Redesigning an antibody against a Planococcus molybdate metabolism regulator

The target is the molybdate metabolism regulator from Planococcus, possibly just one domain of it, and its residues appear without a prefix: MEKSLVCITAYSNKFWKIKAQGNVFIVLYGKIGSGGSVNTKEFPSEELCLKEAYKLIDSKLKKGYRESDQEEEWSSRFSQKLDNLK

The starting antibody Fv has heavy (H:) and light (L:) chains, each numbered sequentially: VH: QVQLVQSGGEVKKPGASVKVSCKASGYTFTYADISWVRQAPGQGLEWMGWIDANDGLINYEQKFQGRVTMTTDTSTGTAYMELRSLTSDDTAVYYCARELDLQFYEDYVDGFDVWGQGTTVTVSS VL: DIQLTQSPDSLAVSLGERATINCKSSQSLLYSGSGLNYLAWYQQKPGQPPKLLIYWASTRASGVPDRFSGSGSGTDFTLTISSLQAEDVAVYYCQQLYRAPWTFGGGTKVDIK

The predicted pose of the binder on its target:
Amino acid sequence: MEKSLVCITAYSNKFWKIKAQGNVFIVLYGKIGSGGSVNTKEFPSEELCLKEAYKLIDSKLKKGYRESDQEEEWSSRFSQKLDNLK
Amino acid sequence: QVQLVQSGGEVKKPGASVKVSCKASGYTFTYADISWVRQAPGQGLEWMGWIDANDGLINYEQKFQGRVTMTTDTSTGTAYMELRSLTSDDTAVYYCARELDLQFYEDYVDGFDVWGQGTTVTVSS
Amino acid sequence: DIQLTQSPDSLAVSLGERATINCKSSQSLLYSGSGLNYLAWYQQKPGQPPKLLIYWASTRASGVPDRFSGSGSGTDFTLTISSLQAEDVAVYYCQQLYRAPWTFGGGTKVDIK
């Protein structure tokens, strides 16, 4: 499961991306154009991991983030971060 | 302990401005939003807006758009709310409250879990 | 904007009896992905700030007594005090946290009969 979100306003120019795989999810976030920061969480099960991932997605959507398919740059860094965890 | 401590009460004349401070302690200031909520005498709660302490993302309730400014000073862990062009209808207790960012907290709570003590603003001629 | 209507406006309940407060939302507060309803309940005593009781419709905040419970989904929500105590005399507010602007219900005053 993967979602890419952005928040672009007069006061904000941010991205937020999550990928859940197995019982782990990874969040990459920051200012658009920066290297960003990583947050990683592990759970007892895949079911719990997805449930917690959707809570995070809710928390961003309700605060003005919206879906974006345009950030391939983030996908490359995101994949590298996932590989480093294994 | 987690605390939000607000500046003291103020008496203002119509047309003036007021700036209320809200000093946070006991948690990482940039890991939460600060909302401002007011309550007129004998009335319910009215949400005014929030500011994200991490990035300055703001959302003002439409009623206050153009009259309110919300800011933070991350070096002191302090949020500010300024309300301009005051009328007697702005007489209220003004609260700050935090809403945690789920991404940064292990003991997550959704909602306004910590409130300031309130700041009474009286607008009279 | 999401409107919240609380009922009743006030109620009086005998000590040790059940108090029931309703909150109705003008639209659903459910996110289908998470399965969560973004409704909170607050208690406010005179001269004090509100205190968070319940979030996600039914999850008690830390330190809140077991006699407080929340229920409901979608548009219809309930706060129940199973055995009213003297310290529960207060005004109770629901709040939606589904989408900004965050809105509150009009409040329900609870007194001892």
């Amino acid at each position: 499961m993967e979602k890419s979100l952005v928040c672009i306003t007069a006061y904000s120019n941010k991205f937020w991306k999550i990928k859940a795989q197995g019982n782990v999810f990874i969040v990459l976030y920051g200012k658009i154009g920066s290297g960003g920061s990583v947050n990683t969480k592990e759970f007892p099960s895949e079911e719990l991991c997805l449930k917690e991932a959707y809570k995070l997605i809710d928390s961003k959507l309700k605060k003005g983030y919206r879906e974006s398919d345009q950030e391939e740059e983030w996908s490359s860094r995101f994949s590298q971060k996932l590989d480093n965890l294994k | 302990q987690v605390q939000l401590v607000q500046s003291g009460g103020e008496v203002k004349k119509p047309g003036a401005s007021v700036k209320v401070s809200c000093k946070a302690s006991g948690y990482t200031f940039t890991y939460a939003d600060i909302s401002w909520v007011r309550q007129a005498p004998g009335q319910g709660l009215e949400w005014m807006g929030w500011i994200d302490a991490n990035d300055g993302l703001i959302n003002y309730e439409q009623k206050f758009q153009g009259r309110v400014t919300m800011t933070t000073d991350t070096s002191t862990g302090t949020a500010y709310m300024e309300l301009r062009s005051l009328t007697s209808d702005d007489t209220a207790v003004y609260y700050c409250a935090r809403e945690l960012d789920l991404q940064f907290y292990e003991d997550y709570v959704d909602g306004f879990d910590v409130w300031g003590q309130g700041t009474t603003v009286t607008v009279s001629s | 904007d999401i409107q919240l209507t609380q009922s009743p406006d006030s109620l009086a309940v005998s000590l040790g009896e059940r108090a029931t407060i309703n909150c109705k939302s003008s639209q659903s507060l459910l996110y289908s992905g998470s399965g969560l309803n973004y409704l909170a309940w607050y208690q406010q005593k005179p001269g004090q700030p509100p205190k968070l009781l319940i979030y996600w419709a039914s999850t008690r905040a830390s330190g809140v007594p077991d006699r407080f419970s929340g229920s409901g989904s979608g548009t219809d929500f309930t706060l129940t005090i199973s055995s009213l105590q003297a310290e529960d005399v207060a005004v109770y507010y629901c709040q939606q946290l589904y989408r900004a602007p965050w809105t509150f219900g009009g409040g329900t005053k609870v007194d001892i009969k």

Every structure and outcome here is computed, not measured.

Would H:D110F, L:L36I and L:Y98R make the binder better? H:Asp110 forms a salt bridge with Lys62, L:Leu36 rests against Lys55, and L:Tyr98 grazes Lys62. Probably not; the prediction is far worse. Isoleucine keeps the Lys55 contact, but Lys62 loses its bridges to both position 110 and H:Glu99. Removing an acid and adding an arginine near this lysine may be the problem.

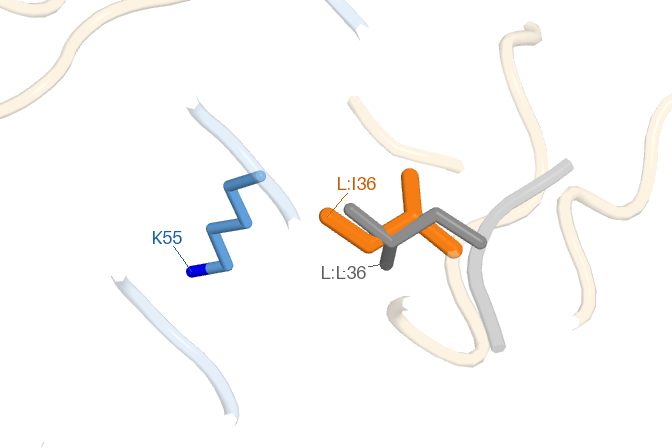
L:L36I beside Lys55, with the old side chain gray, the new one orange and the target blue. The close-ups each come from a single predicted structure, whose polar contacts are dashed; a bond that most other predictions lack is treated as absent in the text.

Does a candidate with H:Y105D and L:Y38R bind more or less avidly than the running best? H:Tyr105 brushes Lys41, while L:Tyr38 lies against Asp58 and hydrogen-bonds to it. Much less avidly, the prediction says. No reliable pose emerges, so contacts cannot explain the drop.

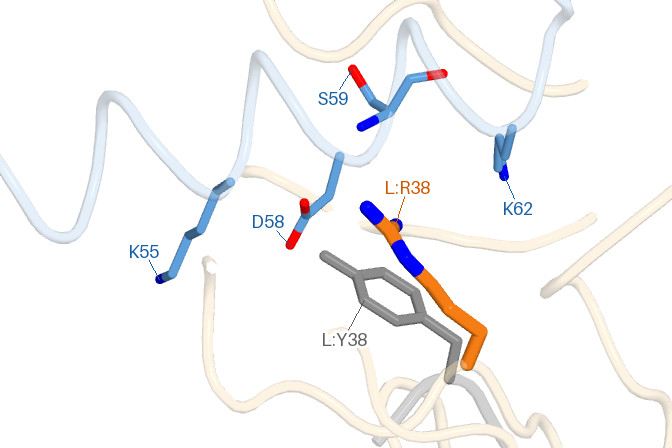
L:Y38R with Lys55, Asp58, Ser59 and Lys62.

Could L:S34Q weaken the interaction? L:Ser34, in the first light-chain loop, sits against Tyr54 and Lys55 on a target helix and hydrogen-bonds to Asp58. Yes, it likely weakens it greatly. This swap alone leaves the complex without a dependable pose, perhaps because glutamine is too long to reproduce serine's close hydrogen bond.

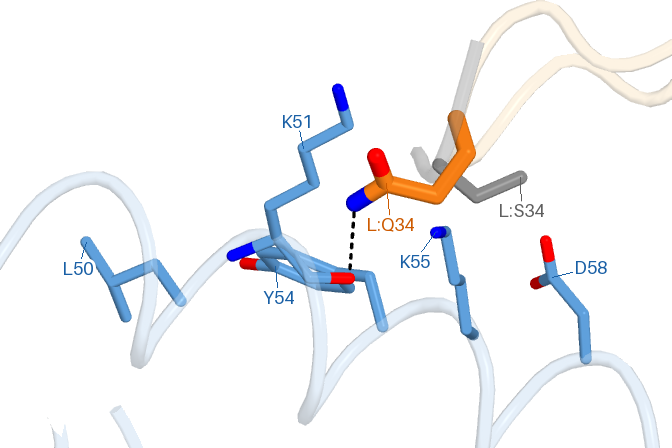
L:S34Q with Tyr54, Lys55, Asp58 and their neighbors.

How does a candidate with L:Y38H and L:Y98L compare in affinity? The old tyrosines hydrogen-bond to Asp58 and skim Lys62, respectively. It is predicted to fall short of the running best. The new residues keep those contacts, and L:Ser34 trades its packing on Tyr54 for Asp58, so the cause is unclear.

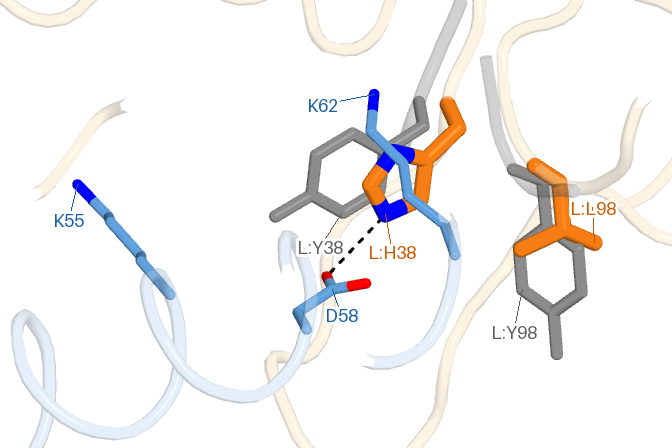
L:Y38H and L:Y98L with Lys55, Asp58 and Lys62.

Do H:D33E, L:Y31L and L:Y98F retain, exceed or fall short of the running best's binding? H:Asp33 pairs with Lys63, L:Tyr31 leans on Asp58, and L:Tyr98 just reaches Lys62. They fall far short in the prediction. The swaps look mild, but the pose becomes uncertain and none can be singled out.

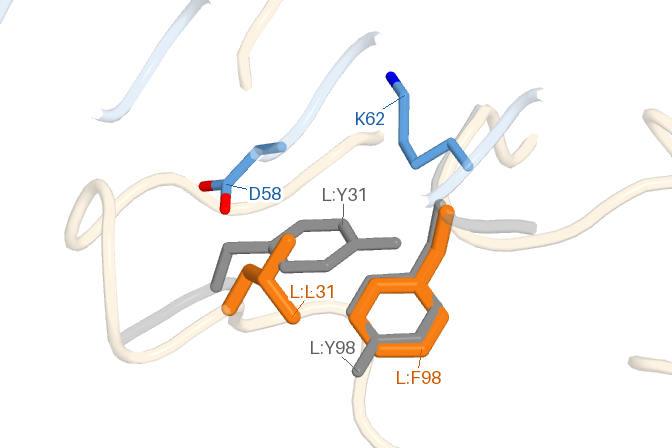
L:Y31L and L:Y98F with Asp58 and Lys62.

Were the binder to carry H:D101A and L:G33R, how would it fare? H:Asp101, in the third heavy-chain loop, bridges to Lys60, and L:Gly33 lies at the edge of Tyr54. Likely far worse, with no trustworthy pose. Alanine cannot form that salt bridge, and arginine may disturb a loop built around glycine.

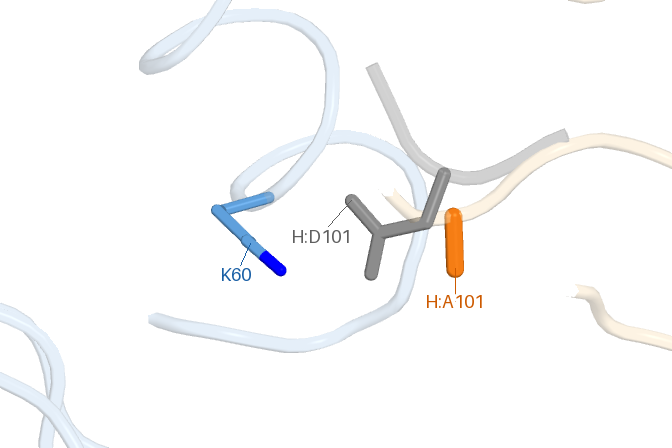
H:D101A near Lys60, with the candidate overlaid on the earlier design's pose.

Would H:Y105V and L:Y31R improve the binder? H:Tyr105 only brushes Lys41, and L:Tyr31 rests on Asp58. Probably, yes, and this candidate becomes the running best. Valine still only brushes Lys41, but arginine lies along both Asp58 and Lys62. H:Leu102 shifts from Lys55 and Leu56 to Ser59, H:Gln103 meets Leu56, and H:Tyr108 meets Glu52. Arginine's reach or the resettled heavy-chain loop could account for the gain.

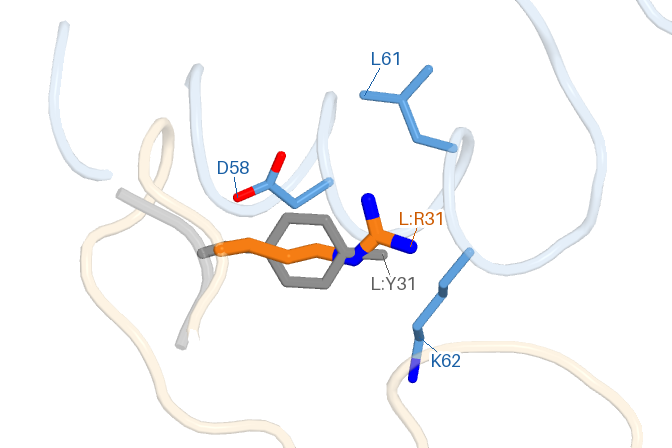
L:Y31R with Asp58, Leu61 and Lys62.

Is binding more or less avid with L:Y38F, L:L97D and L:A100P? L:Tyr38 now presses on Lys62, which L:Leu97 and L:Ala100 hardly reach. More avid, by prediction, so all three carry forward. Phenylalanine covers Asp58 and Lys62, aspartate forms a salt bridge with Lys62, and proline stays peripheral. A nonpolar ring and an acid plausibly suit lysine's greasy stem and charged tip, though this candidate cannot separate their effects.

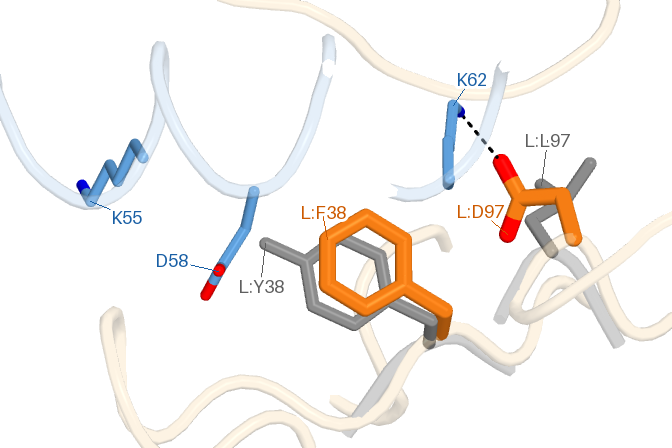
L:Y38F and L:L97D with Lys55, Asp58 and Lys62.

Could H:W50D and H:E106Y weaken the interaction? H:Trp50 lies against Lys63, and H:Glu106 grazes Lys41. Unlikely; it should stay similar, and the running best stands. Aspartate finds no steady partner, while tyrosine settles against Lys41. A loss and a gain may cancel, or neither may matter much.

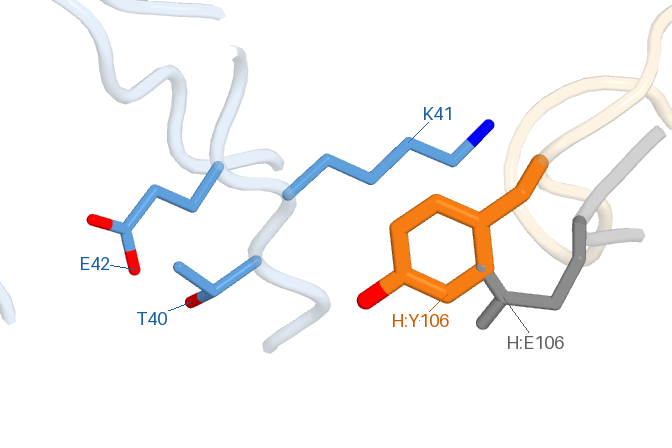
H:E106Y with Thr40, Lys41 and Glu42.

How does H:L57A compare in affinity? H:Leu57, in the second heavy-chain loop, makes glancing contact with Cys7, Ser12 and Lys14. It is predicted to outperform the running best and takes its place. Alanine itself touches little, but H:Ile58 and the framework residue H:Tyr60 now pack against Tyr11. The smaller side chain probably lets its neighbors approach that target loop.

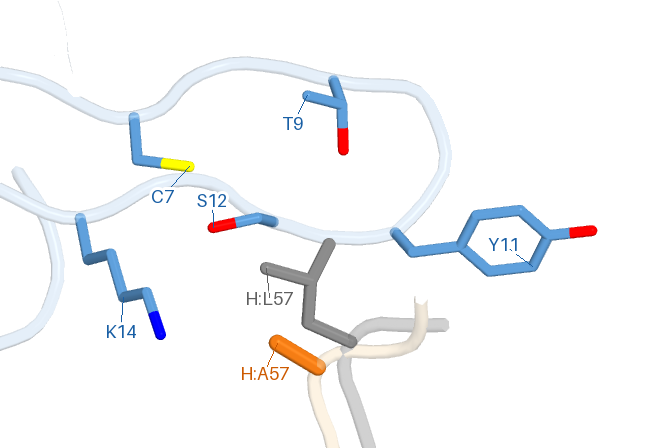
H:L57A with Cys7, Thr9, Tyr11, Ser12 and Lys14.

Do H:I58L and H:V105P retain, exceed or fall short of that binding? H:Ile58 sits on Tyr11, and H:Val105 now makes a backbone hydrogen bond to Lys41. They retain it in the prediction, and neither is adopted. Leucine keeps the Tyr11 contact. Proline, which has no backbone NH, loses steady contact, and H:Tyr108 gives up its Glu52 hydrogen bond and Lys55 packing. These contacts appear dispensable here.

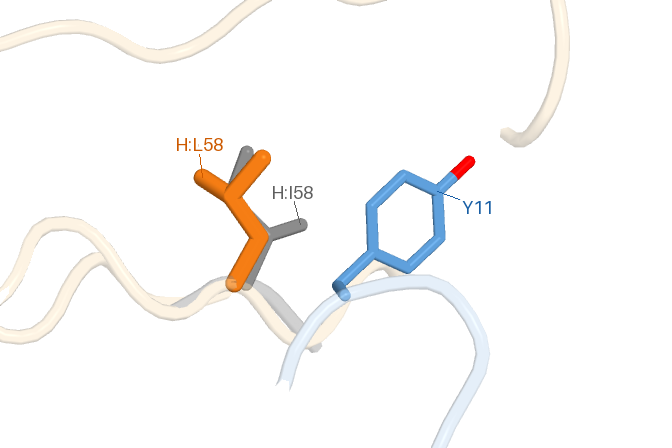
H:I58L beside Tyr11.

How would the binder fare with H:A57L, H:Y108K and L:D97L? H:Ala57 skims Tyr11, Ser12 and Lys14, and L:Asp97 bridges to Lys62. H:Tyr108 lies over Glu52 and Lys55, hydrogen-bonding to the Glu52 backbone. Likely worse than the running best. The new lysine pairs with Glu52 and touches Leu56, but the Lys62 bridge goes and H:Leu57 rests on Cys7. Undoing the helpful alanine swap is a reasonable suspect.

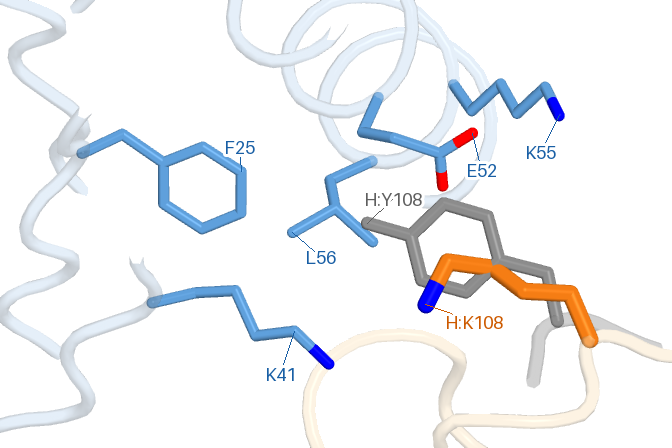
H:Y108K with Lys41, Glu52, Lys55, Leu56 and Phe25.

Would H:E99R, H:Y108E and L:W102F make a better binder? H:Glu99 bridges to Lys62 and Lys63, H:Tyr108 covers Glu52 and Lys55, and L:Trp102 leans on Lys62. Probably not; it looks worse. Arginine puts positive charge beside Lys62, and the new glutamate pairs with Lys55 but sits near the like-charged Glu52. Phenylalanine scarcely reaches Lys62. Repulsion and thinner packing may both contribute.

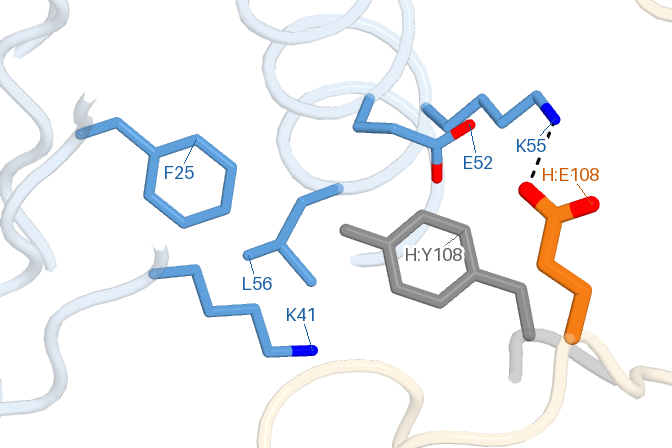
H:Y108E with Lys41, Glu52, Lys55, Leu56 and Phe25.

Is binding more or less avid with H:E99V, L:S34Y and L:D97E? H:Glu99 pairs with Lys62 and Lys63, L:Asp97 pairs with Lys62, and L:Ser34 touches Lys55 and hydrogen-bonds to Asp58 through both side chain and backbone. Less avid, according to the prediction. L:Glu97 keeps its bridge, but valine cannot. Tyrosine spreads over Lys51, Tyr54 and Lys55 while keeping only the backbone bond to Asp58. The extra packing apparently does not repay the lost polar contacts.

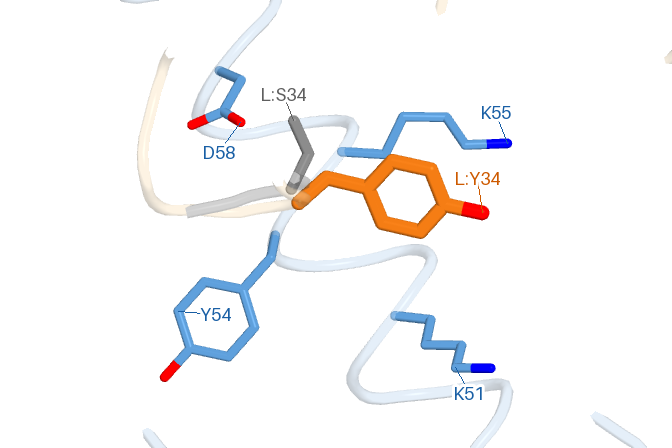
L:S34Y with Lys51, Tyr54, Lys55 and Asp58.

Could H:V105H and L:P100E weaken the interaction? H:Val105 bonds to Lys41 through its backbone, and L:Pro100 grazes Lys62. Yes, they likely do. Glutamate touches Lys63 without forming a salt bridge, histidine loses the Lys41 bond, and H:Tyr108 and L:Trp56 both let go of Lys55. Proline at H:105 was tolerated with some of the same losses, so these contacts are an incomplete explanation.

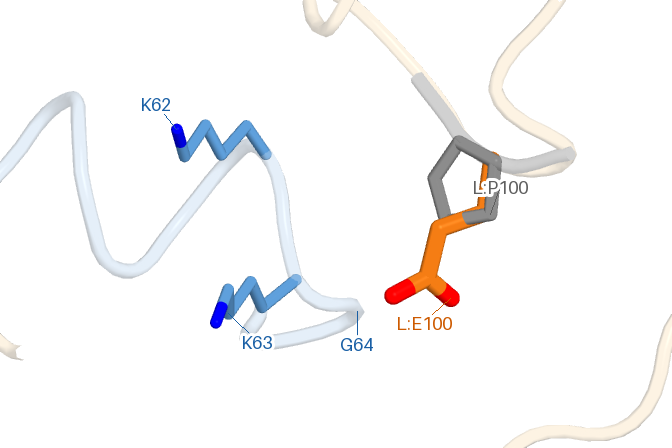
L:P100E with Lys62, Lys63 and Gly64.

How do H:V105I, L:G33D and L:S34N compare in affinity? H:Val105 bonds to Lys41, L:Gly33 skirts Tyr54 and Asp58, and L:Ser34 hydrogen-bonds to Asp58. They are predicted to fall far short, and no convincing pose forms. Aspartate could repel Asp58, and replacing the serine has accompanied a drop each time, but the blame cannot be divided.

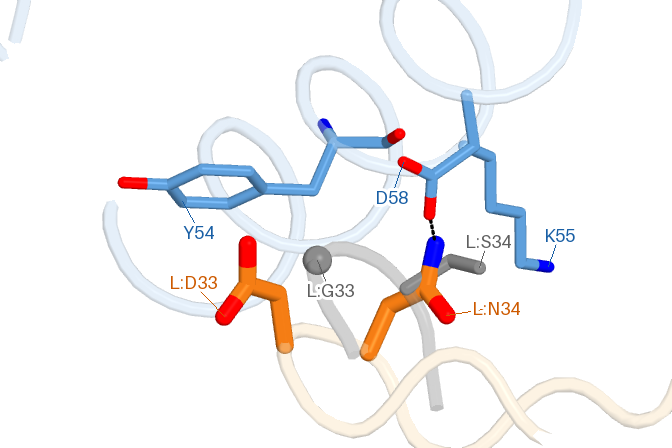
L:S34N and L:G33D with Tyr54, Lys55 and Asp58.

Do H:A57L and H:V105S retain, exceed or fall short of the running best's binding? H:Ala57 lightly touches Tyr11, Ser12 and Lys14, and H:Val105 has its backbone bond to Lys41. They fall short in the prediction. Leucine presses on Ser12 and Lys14, serine has no steady contact, and H:Tyr108 trades its Glu52 hydrogen bond for one to Lys41. The result again fits a preference for alanine at H:57, although serine may share the cost.

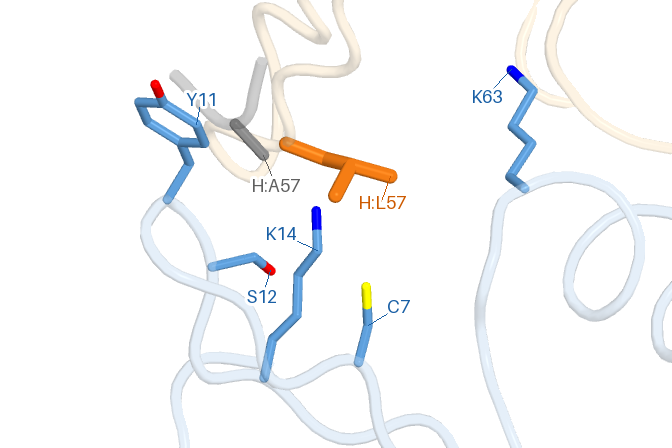
H:A57L with Cys7, Tyr11, Ser12, Lys14 and Lys63.

Were the binder to carry L:D97L and L:P100A, how would it fare? L:Asp97 bridges to Lys62, and L:Pro100 hardly touches it. Likely on par with the running best, which stays. Both restored residues only graze Lys62, while L:Trp102 gains contact with Lys63. Since undoing these swaps costs so little, their companion L:Y38F probably supplied the earlier gain.

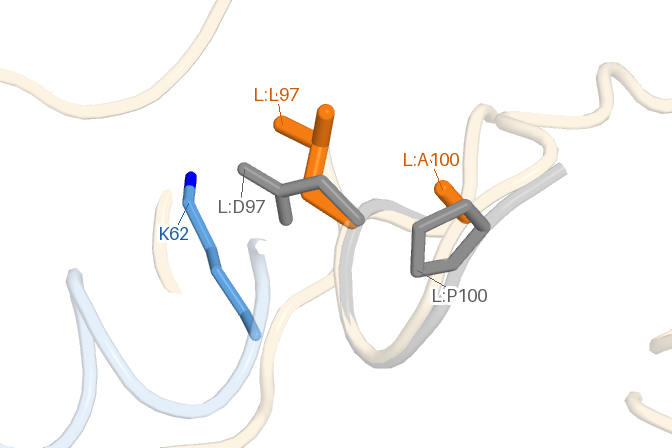
L:D97L and L:P100A beside Lys62.

The best design overall carries H:L57A, H:Y105V, L:Y31R, L:Y38F, L:L97D and L:A100P. It has a confidently modelled interface and is predicted to bind far better than the start: VH: QVQLVQSGGEVKKPGASVKVSCKASGYTFTYADISWVRQAPGQGLEWMGWIDANDGAINYEQKFQGRVTMTTDTSTGTAYMELRSLTSDDTAVYYCARELDLQFVEDYVDGFDVWGQGTTVTVSS VL: DIQLTQSPDSLAVSLGERATINCKSSQSLLRSGSGLNFLAWYQQKPGQPPKLLIYWASTRASGVPDRFSGSGSGTDFTLTISSLQAEDVAVYYCQQDYRPPWTFGGGTKVDIK

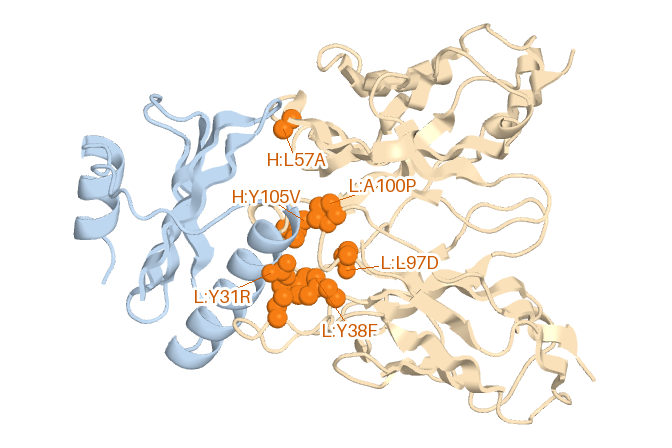
The final complex, with the target pale blue, the binder pale orange and the changed side chains as orange spheres.

The predictions favor a binder that meets the target's lysine-rich helix with acids and close packing. H:Asp33, H:Glu99, H:Asp101 and H:Asp110 pair with Lys60, Lys62 and Lys63, though they were only ever changed alongside other residues. The additional acid at L:97 looks optional. Around Asp58 and Lys62, the favored combination is a small hydrogen-bonding serine at L:34, a nonpolar ring at L:38 and a long arginine at L:31.

Elsewhere, the predictions favor alanine at H:57, which seems to let H:Ile58 and H:Tyr60 reach Tyr11, while H:Asp52 and H:Asp55 pair with Lys14. H:Gln103 and H:Phe104 lie against the target's strands around Tyr29. Valine or proline serves at H:105, and tyrosine at H:108 spans the opposite charges of Glu52 and Lys55. The swaps to avoid, on this computed evidence, are those that replace L:Gly33 or L:Ser34, put leucine back at H:57, strip the heavy-chain acids facing the helix, or put positive charge at H:99 or L:98 beside Lys62.